Scientist: The target is a bacterial single-stranded DNA-binding protein: MNSVSLTGYLVANIESTEKGFVNFLLIAPRSASPGGTPRTDAIPCSCSGSEAAFAKAYLKKGSNIKVTGSIRVYGKEWCVNVNKISIGT

The starting nanobody, numbered sequentially along its chain, is: EVQLVESGGGVVQPGGSLRLSCVASRIPYGLYYMAWYRQTPGNQRDWLATILFLSRTNYADSVKGRFTVSRDNAKNTVYLQMNSLRPEDTALYYCRDKIDDYWGQGTLVTVSS

This is the structural model for those sequences.
């Protein structure tokens, strides 16, 4: 099984790439250590087709979203290949 | 603290080439969302190129085909290869970390005959 579910927010506006992919970084909060500052992860996400169209139409810097998908690895790089985006509040 | 230091600017004749470097330090998430901008006096900074993860890139129409952005993660460096330079490319060139919105101090490129 290769399945990922993440929630987080965008720190930059959506940018399309050639061939219709949409790439974005999802900032996912980690649990803070006791007494410490909350930490985050920058998760590389990519989508195409209807999810790319949705992202371009509705997502912007500051959007809070949930993504589901799978991990794809390309040599020393990786991303979440997104199957579904849901907007939260 | 995050630092971005541009270098490689200089004076070049029209049709010439330059390669700019942007060395990043203390970038917490890596070079996943880096961009080049340029600015002429009295104007806003103009976006030129973005490099994303998986080496995916976008370019402004004004530089497409002439400029190439690339990245060397082992050296924490982003490059801008500028070919077929024109006098209108004369500007102060900046790199930017778009995740945390940090900017370098810029490197000057002058294209003059």
């Amino acid at each position: 099984m290769n399945s990922v579910s993440l929630t987080g927010y965008l720190v930059a506006n959506i940018e399309s790439t050639e061939k219709g992919f949409v790439n974005f970084l999802l900032i996912a909060p980690r649990s803070a250590s006791p007494g410490g500052t909350p930490r985050t992860d920058a998760i590389p996400c990519s989508c195409s087709g209807s999810e790319a169209a949705f992202a371009k139409a509705y997502l912007k810097k500051g959007s809070n979203i949930k993504v589901t998908g799978s991990i794809r690895v390309y040599g020393k790089e990786w991303c979440v290949n997104v199957n579904k985006i849901s907007i939260g509040t | 603290e995050v630092q971005l230091v541009e270098s490689g600017g200089g004076v070049v004749q029209p049709g010439g080439s330059l390669r700019l470097s942007c060395v990043a330090s203390r970038i917490p998430y890596g070079l996943y969302y880096m961009a080049w901008y340029r600015q002429t006096p009295g104007n806003q900074r103009d976006w030129l190129a973005t490099i994303l993860f998986l080496s995916r890139t976008n370019y402004a129409d004004s530089v497409k085909g002439r400029f190439t952005v690339s990245r060397d993660n082992a050296k924490n460096t982003v490059y801008l290869q500028m070919n077929s330079l024109r006098p209108e490319d004369t500007a102060l060139y900046y790199c930017r970390d778009k995740i945390d919105d940090y900017w370098g101090q810029g490197t000057l490129v002058t294209v003059s005959s």

Colleague: All structures and effects here are computed predictions of the interface, not measurements.

Scientist: The first step is L54E/R56N/K98N. In the binder's CDR2, L54 rests against target Y74, E77 and C79, and R56 hydrogen-bonds to target N23 and S46. In CDR3, K98 forms a salt bridge with target E15. What happens?

Colleague: Predicted affinity is lower, with no reliable binding mode, so the starting design stays as the baseline. Putting an acid beside target E77 and removing the salt bridge could both hurt, but the substitutions can't be separated.

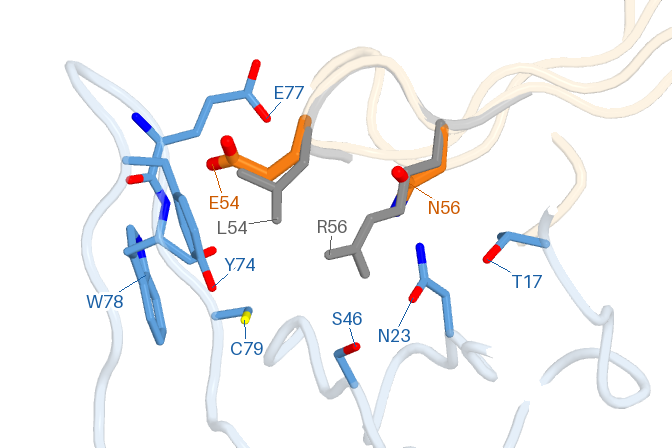
L54E and R56N near target N23, S46, Y74 and E77, overlaid on the earlier pose, with old side chains gray, new ones orange and target residues blue. Dashes in these pictures mark polar contacts in a single prediction; the discussion ignores those that don't recur across predictions.

Scientist: What about Y33L in CDR1? The tyrosine contacts target A12 and E15 and hydrogen-bonds to the backbone of N13.

Colleague: It is expected to enhance affinity and becomes the baseline. Leucine keeps only the E15 contact, so the contacts don't explain the gain. Perhaps a smaller side chain settles more easily here.

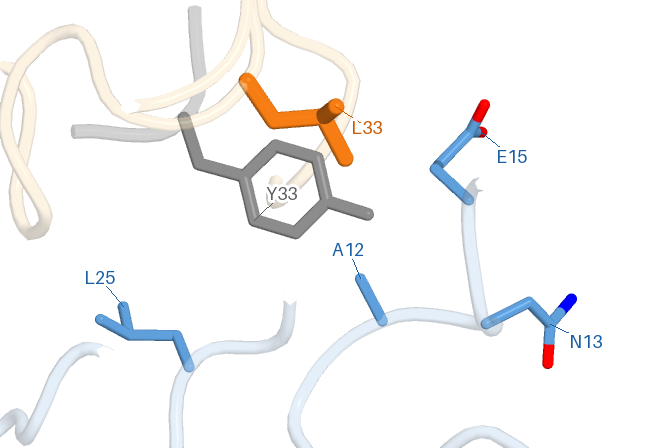
Y33L with target A12, N13, E15 and L25.

Scientist: Next is T57K in CDR2, where the threonine shares a backbone hydrogen bond with target E18.

Colleague: Predicted affinity is about the same, and the baseline stands. Lysine finds no lasting partner, but binder N58 picks up a hydrogen bond to the E18 backbone, which may compensate.

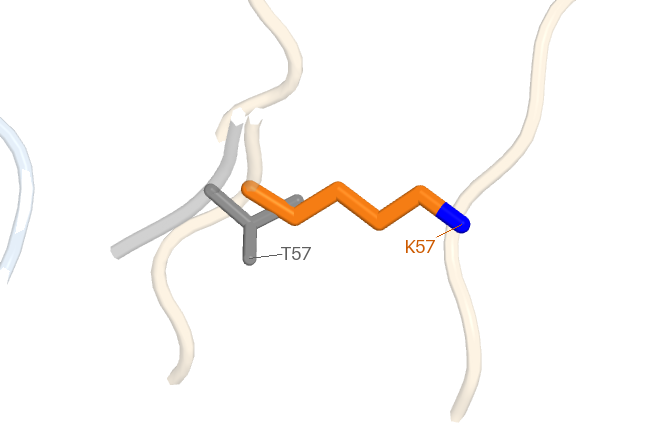
T57K, with no target residue close enough to draw.

Scientist: And Y59F? This CDR2 tyrosine also bonds to target E18 through its backbone.

Colleague: No real change in affinity is expected, so Y59 stays. Phenylalanine only grazes E18, suggesting that neither the hydroxyl nor that bond matters much.

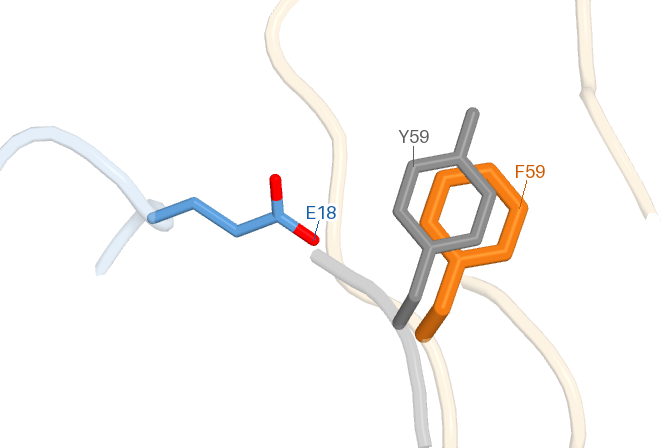
Y59F with target E18.

Scientist: How does Y32E/L33K/L54H fare? Binder Y32 lies against target L25, L33 against E15, and L54 against Y74, E77 and C79.

Colleague: Predicted affinity is much lower, no convincing complex emerges, and the set is dropped. Replacing largely nonpolar contacts with charged or polar groups probably makes burial costly, though no single substitution can be blamed.

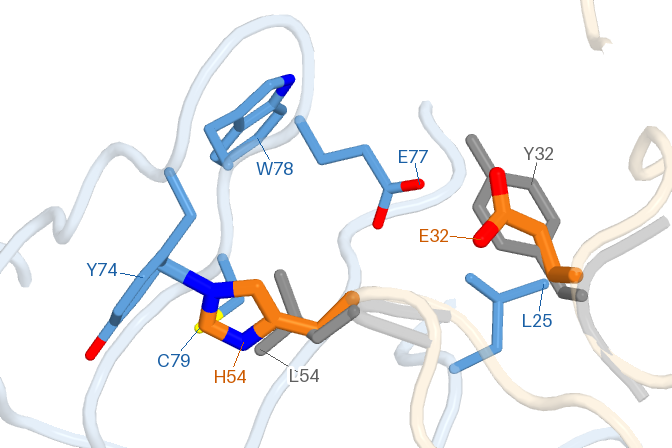
L54H and Y32E with target L25, Y74, E77 and C79.

Scientist: Now F53I in CDR2. The ring sits among target N23, F24, P44, C45 and C79, and its backbone hydrogen-bonds to N23.

Colleague: Predicted affinity hardly moves, and the baseline keeps F53. Isoleucine retains N23, P44 and C45. Meanwhile binder L54 reaches target W78 and binder S55 bonds to target E77, possibly offsetting the lost ring.

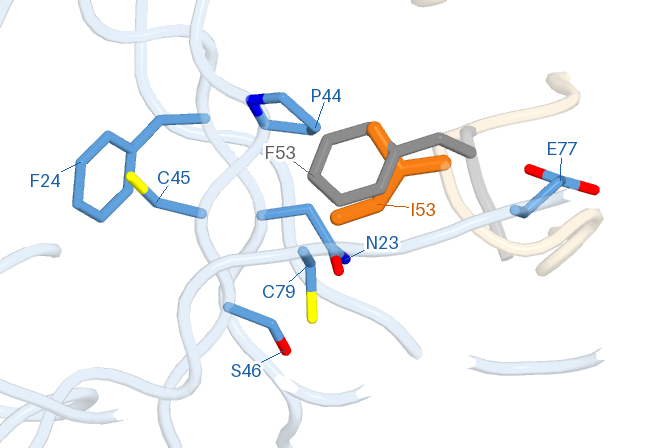
F53I with target N23, F24, P44, C45 and C79.

Scientist: What of Y29V/Y32G/N58D? In CDR1, Y29 covers target V11, L25 and I27, and Y32 meets L25. In CDR2, N58 touches target E18.

Colleague: The combination is expected to reduce affinity sharply, with no dependable pose, and is set aside. It strips side-chain bulk from a hydrophobic patch and puts an acid near a glutamate. Either could be responsible.

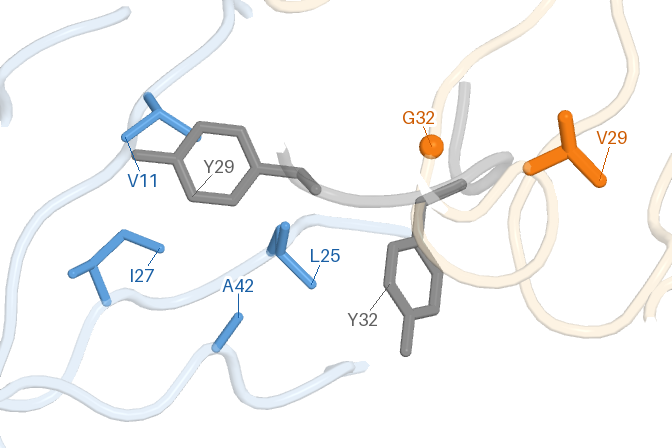
Y29V and Y32G near target V11, L25, I27 and A42, overlaid on the earlier pose.

Scientist: Does S55Q matter? That CDR2 serine just brushes target E77.

Colleague: Predicted affinity is essentially unchanged, so serine stays. Glutamine makes the same glancing contact, and its extra length apparently finds nothing useful.

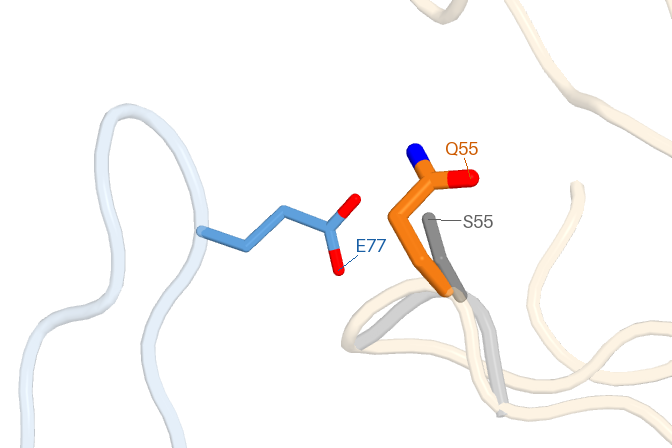
S55Q with target E77.

Scientist: Then Y32L, replacing the tyrosine against target L25?

Colleague: Predicted affinity is much higher, and this is the new baseline. Leucine still meets L25, and binder F53 and I99 now reach it too, while binder Y29 lets go. A compact hydrophobic side chain probably lets its neighbours close around this target leucine.

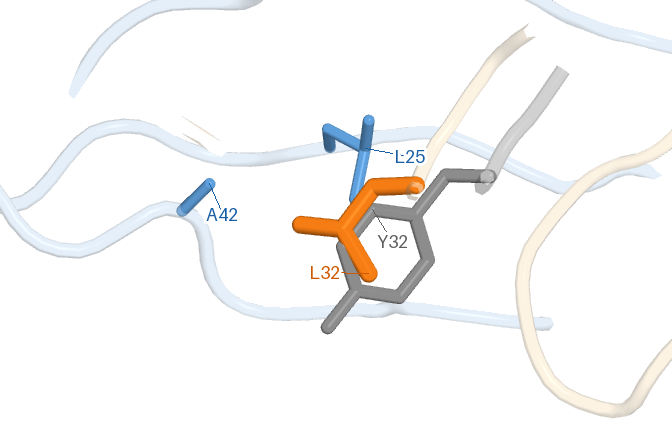
Y32L with target L25 and A42.

Scientist: The next step is T57W. In this baseline the threonine only skims target T17.

Colleague: It is expected to reduce affinity greatly and isn't kept. Tryptophan has no stable target contact, but neither did the tolerated lysine, so the contacts don't explain the loss. The bulky ring might disturb CDR2 itself.

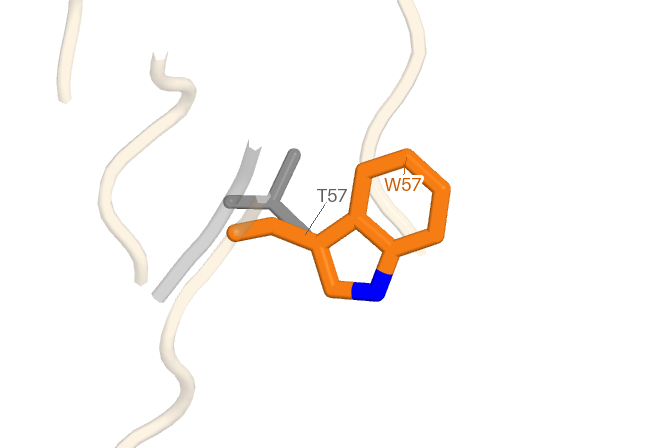
T57W, with no target residue close enough to draw.

Scientist: And Y59Q, where the tyrosine now makes no persistent contact with the target?

Colleague: Affinity is predicted to stay about level, leaving the baseline as it is. Glutamine doesn't engage the target either, which fits a position outside the working interface.

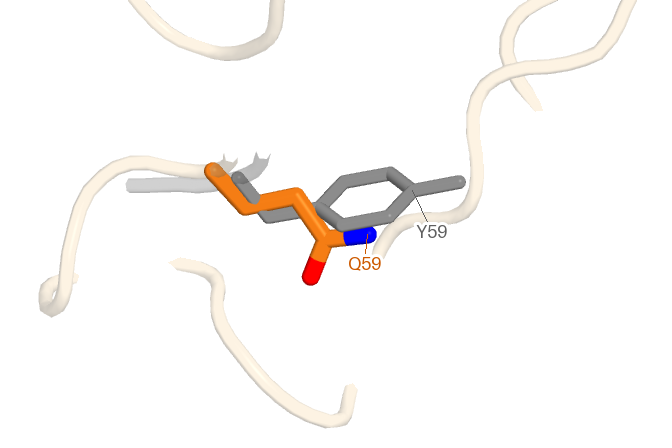
Y59Q, with no target residue close enough to draw.

Scientist: What does L33I do? The leucine leans on target E15.

Colleague: Predicted affinity is far lower, so leucine remains. Isoleucine still touches E15, but binder F53 loses target L25 and binder I99 loses target V11. Branching next to the backbone may nudge the surrounding loops out of place.

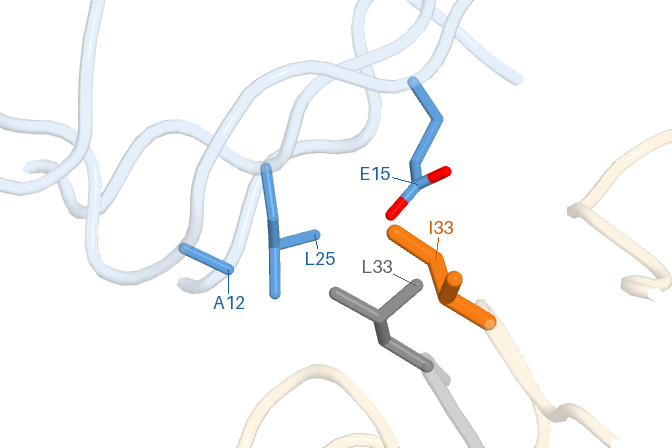
L33I with target A12, E15 and L25.

Scientist: How about F53Q? The ring currently contacts target N23, L25, P44, C45 and C79.

Colleague: This is expected to reduce affinity severely and is rejected. No credible pose is found, probably because a polar amide is a poor partner for that mostly nonpolar surface.

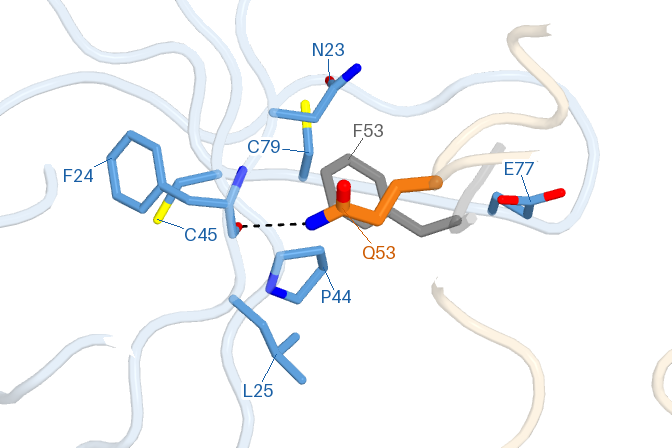
F53Q with target N23, L25, P44, C45 and C79.

Scientist: Next comes Y29F/L52I/Y59Q. Binder Y29 rests on target I27 and A42, L52 in CDR2 touches target N23, and Y59 has no regular partner.

Colleague: Together they are expected to enhance affinity, and all enter the baseline. F29 adds target V11, I52 adds target E15, and Q59 stays clear. Since Y59Q alone made little difference, better packing at 29 or 52 is the likely source, but I can't say which.

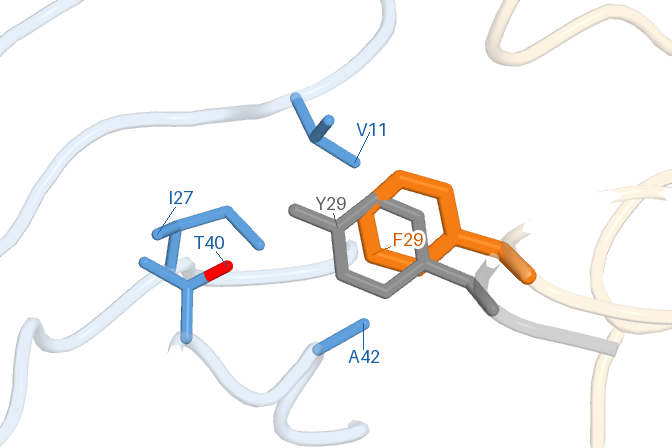
Y29F with target V11, I27, T40 and A42.

Scientist: What happens with I52H, given that isoleucine sits against target E15 and N23?

Colleague: Predicted affinity is much lower, with no well-defined complex, so I52 stays. Although those target residues are polar, a rigid, polar ring may not fit where an aliphatic chain does.

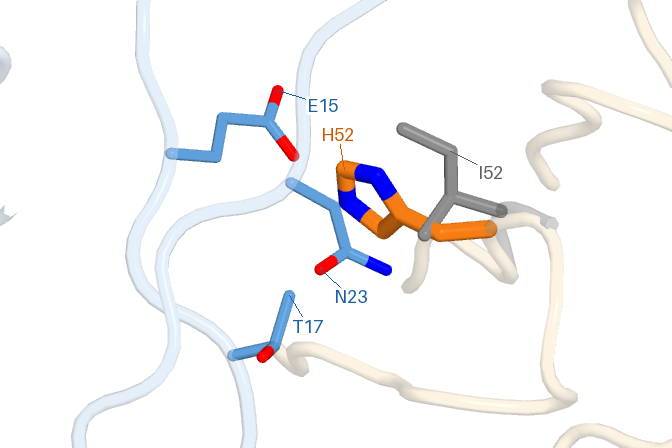
I52H with target E15, T17 and N23.

Scientist: And I52N, against the same target E15 and N23?

Colleague: It too is expected to reduce affinity greatly, gives no trustworthy pose, and is discarded. Asparagine is close to isoleucine in size, so losing nonpolar surface looks like the shared problem.

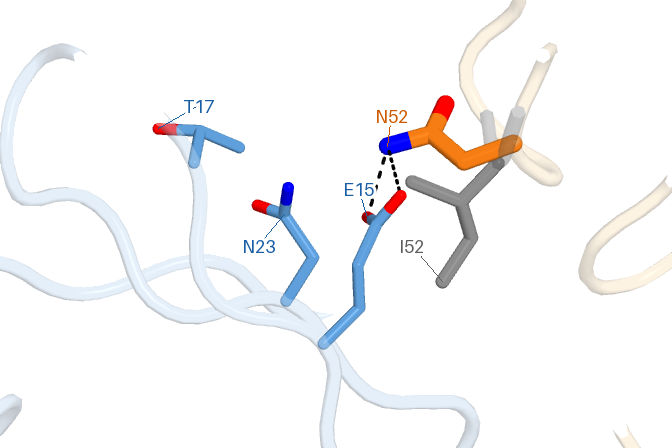
I52N with target E15, T17 and N23.

Scientist: What about F53M, with the ring still on target N23, L25, P44, C45 and C79?

Colleague: Predicted affinity is far lower, and F53 is retained. Methionine holds only L25 and P44, and the binder shifts. Its F29 leaves target V11, I27 and A42, while its framework Y37 and W47 meet target E15. Since isoleucine was tolerated in an earlier baseline, the site may need a firm hydrophobic shape that flexible methionine lacks.

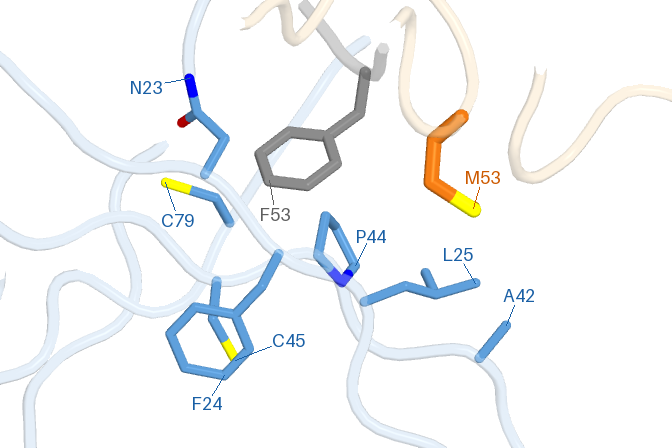
F53M with target N23, L25, P44, C45 and C79.

Scientist: Now F29Y/L33Y/I52D. Binder F29 covers target V11, I27 and A42, L33 meets E15, and I52 meets E15 and N23.

Colleague: The set is expected to reduce affinity heavily, leaves no reliable pose, and isn't adopted. Both tyrosines appeared in designs that docked, so I suspect the aspartate beside target E15, though this step doesn't isolate it.

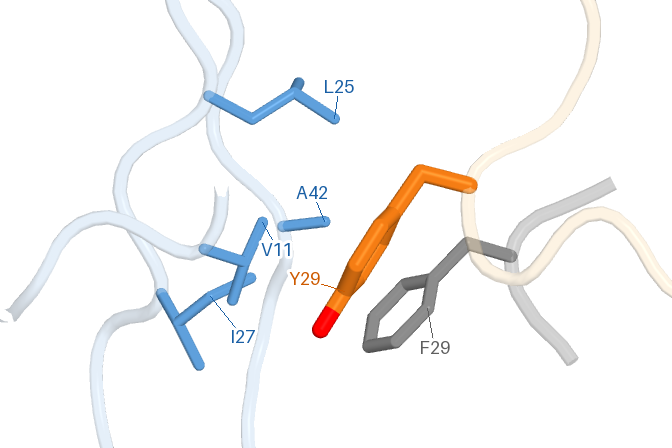
F29Y with target V11, L25, I27 and A42.

Scientist: And L54R? The leucine lies on target Y74, E77 and C79, with a backbone hydrogen bond to E77.

Colleague: Predicted affinity is much lower, so the baseline holds. Arginine touches only E77, and the pose moves much as with F53M, pulling binder F29 off its patch. An opposite charge near E77 apparently can't replace leucine's nonpolar packing.

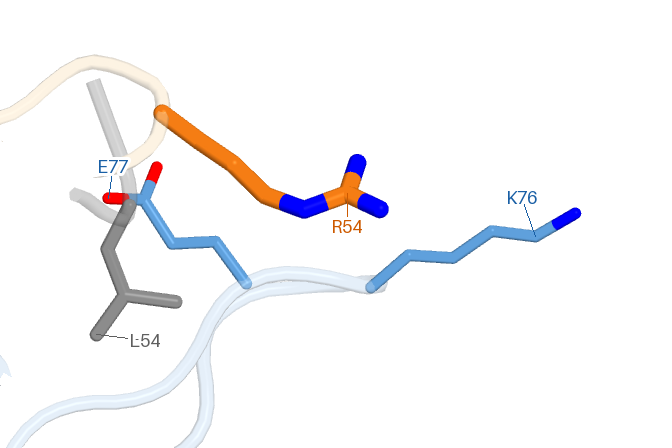
L54R with target K76 and E77, the earlier binder overlaid on the new pose.

Scientist: Which design comes out best overall?

Colleague: The one carrying Y29F/Y32L/Y33L/L52I/Y59Q, which has a confidently modelled interface and much higher predicted affinity than the start: EVQLVESGGGVVQPGGSLRLSCVASRIPFGLLLMAWYRQTPGNQRDWLATIIFLSRTNQADSVKGRFTVSRDNAKNTVYLQMNSLRPEDTALYYCRDKIDDYWGQGTLVTVSS

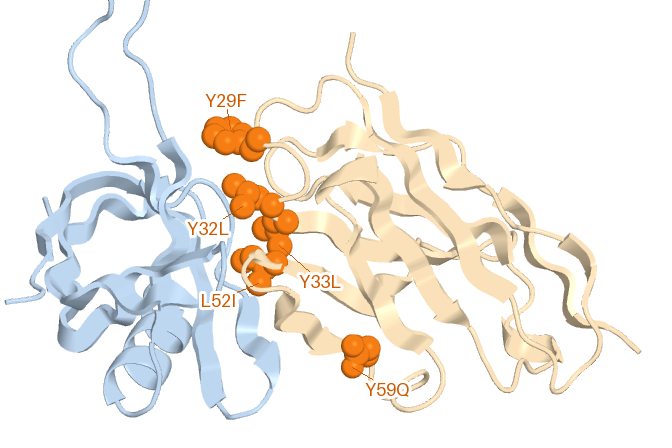
The final complex, with the target pale blue, the binder pale orange and side chains that differ from the start as orange spheres.

Scientist: So what does this target want from a binder?

Colleague: The predictions favor well-fitted hydrophobic side chains over its strands. In CDR1, that means phenylalanine at 29 on target V11, I27 and A42, leucine at 32 on L25, and leucine rather than tyrosine or isoleucine at 33 by E15. In CDR2, they favor an aliphatic residue at 52, a firm hydrophobe such as phenylalanine at 53 on target P44 and C45, and leucine at 54 on Y74 and C79.

The best design also keeps binder R56 bonded to target N23 and S46, binder K98 paired with target E15, and binder I99 on target V11 and L25, though none was changed alone. Binder positions 55 and 59 look tolerant. The predictions argue against tryptophan at 57, methionine at 53, and polar or charged side chains at 52 to 54, even where a nearby target residue seems to offer a partner.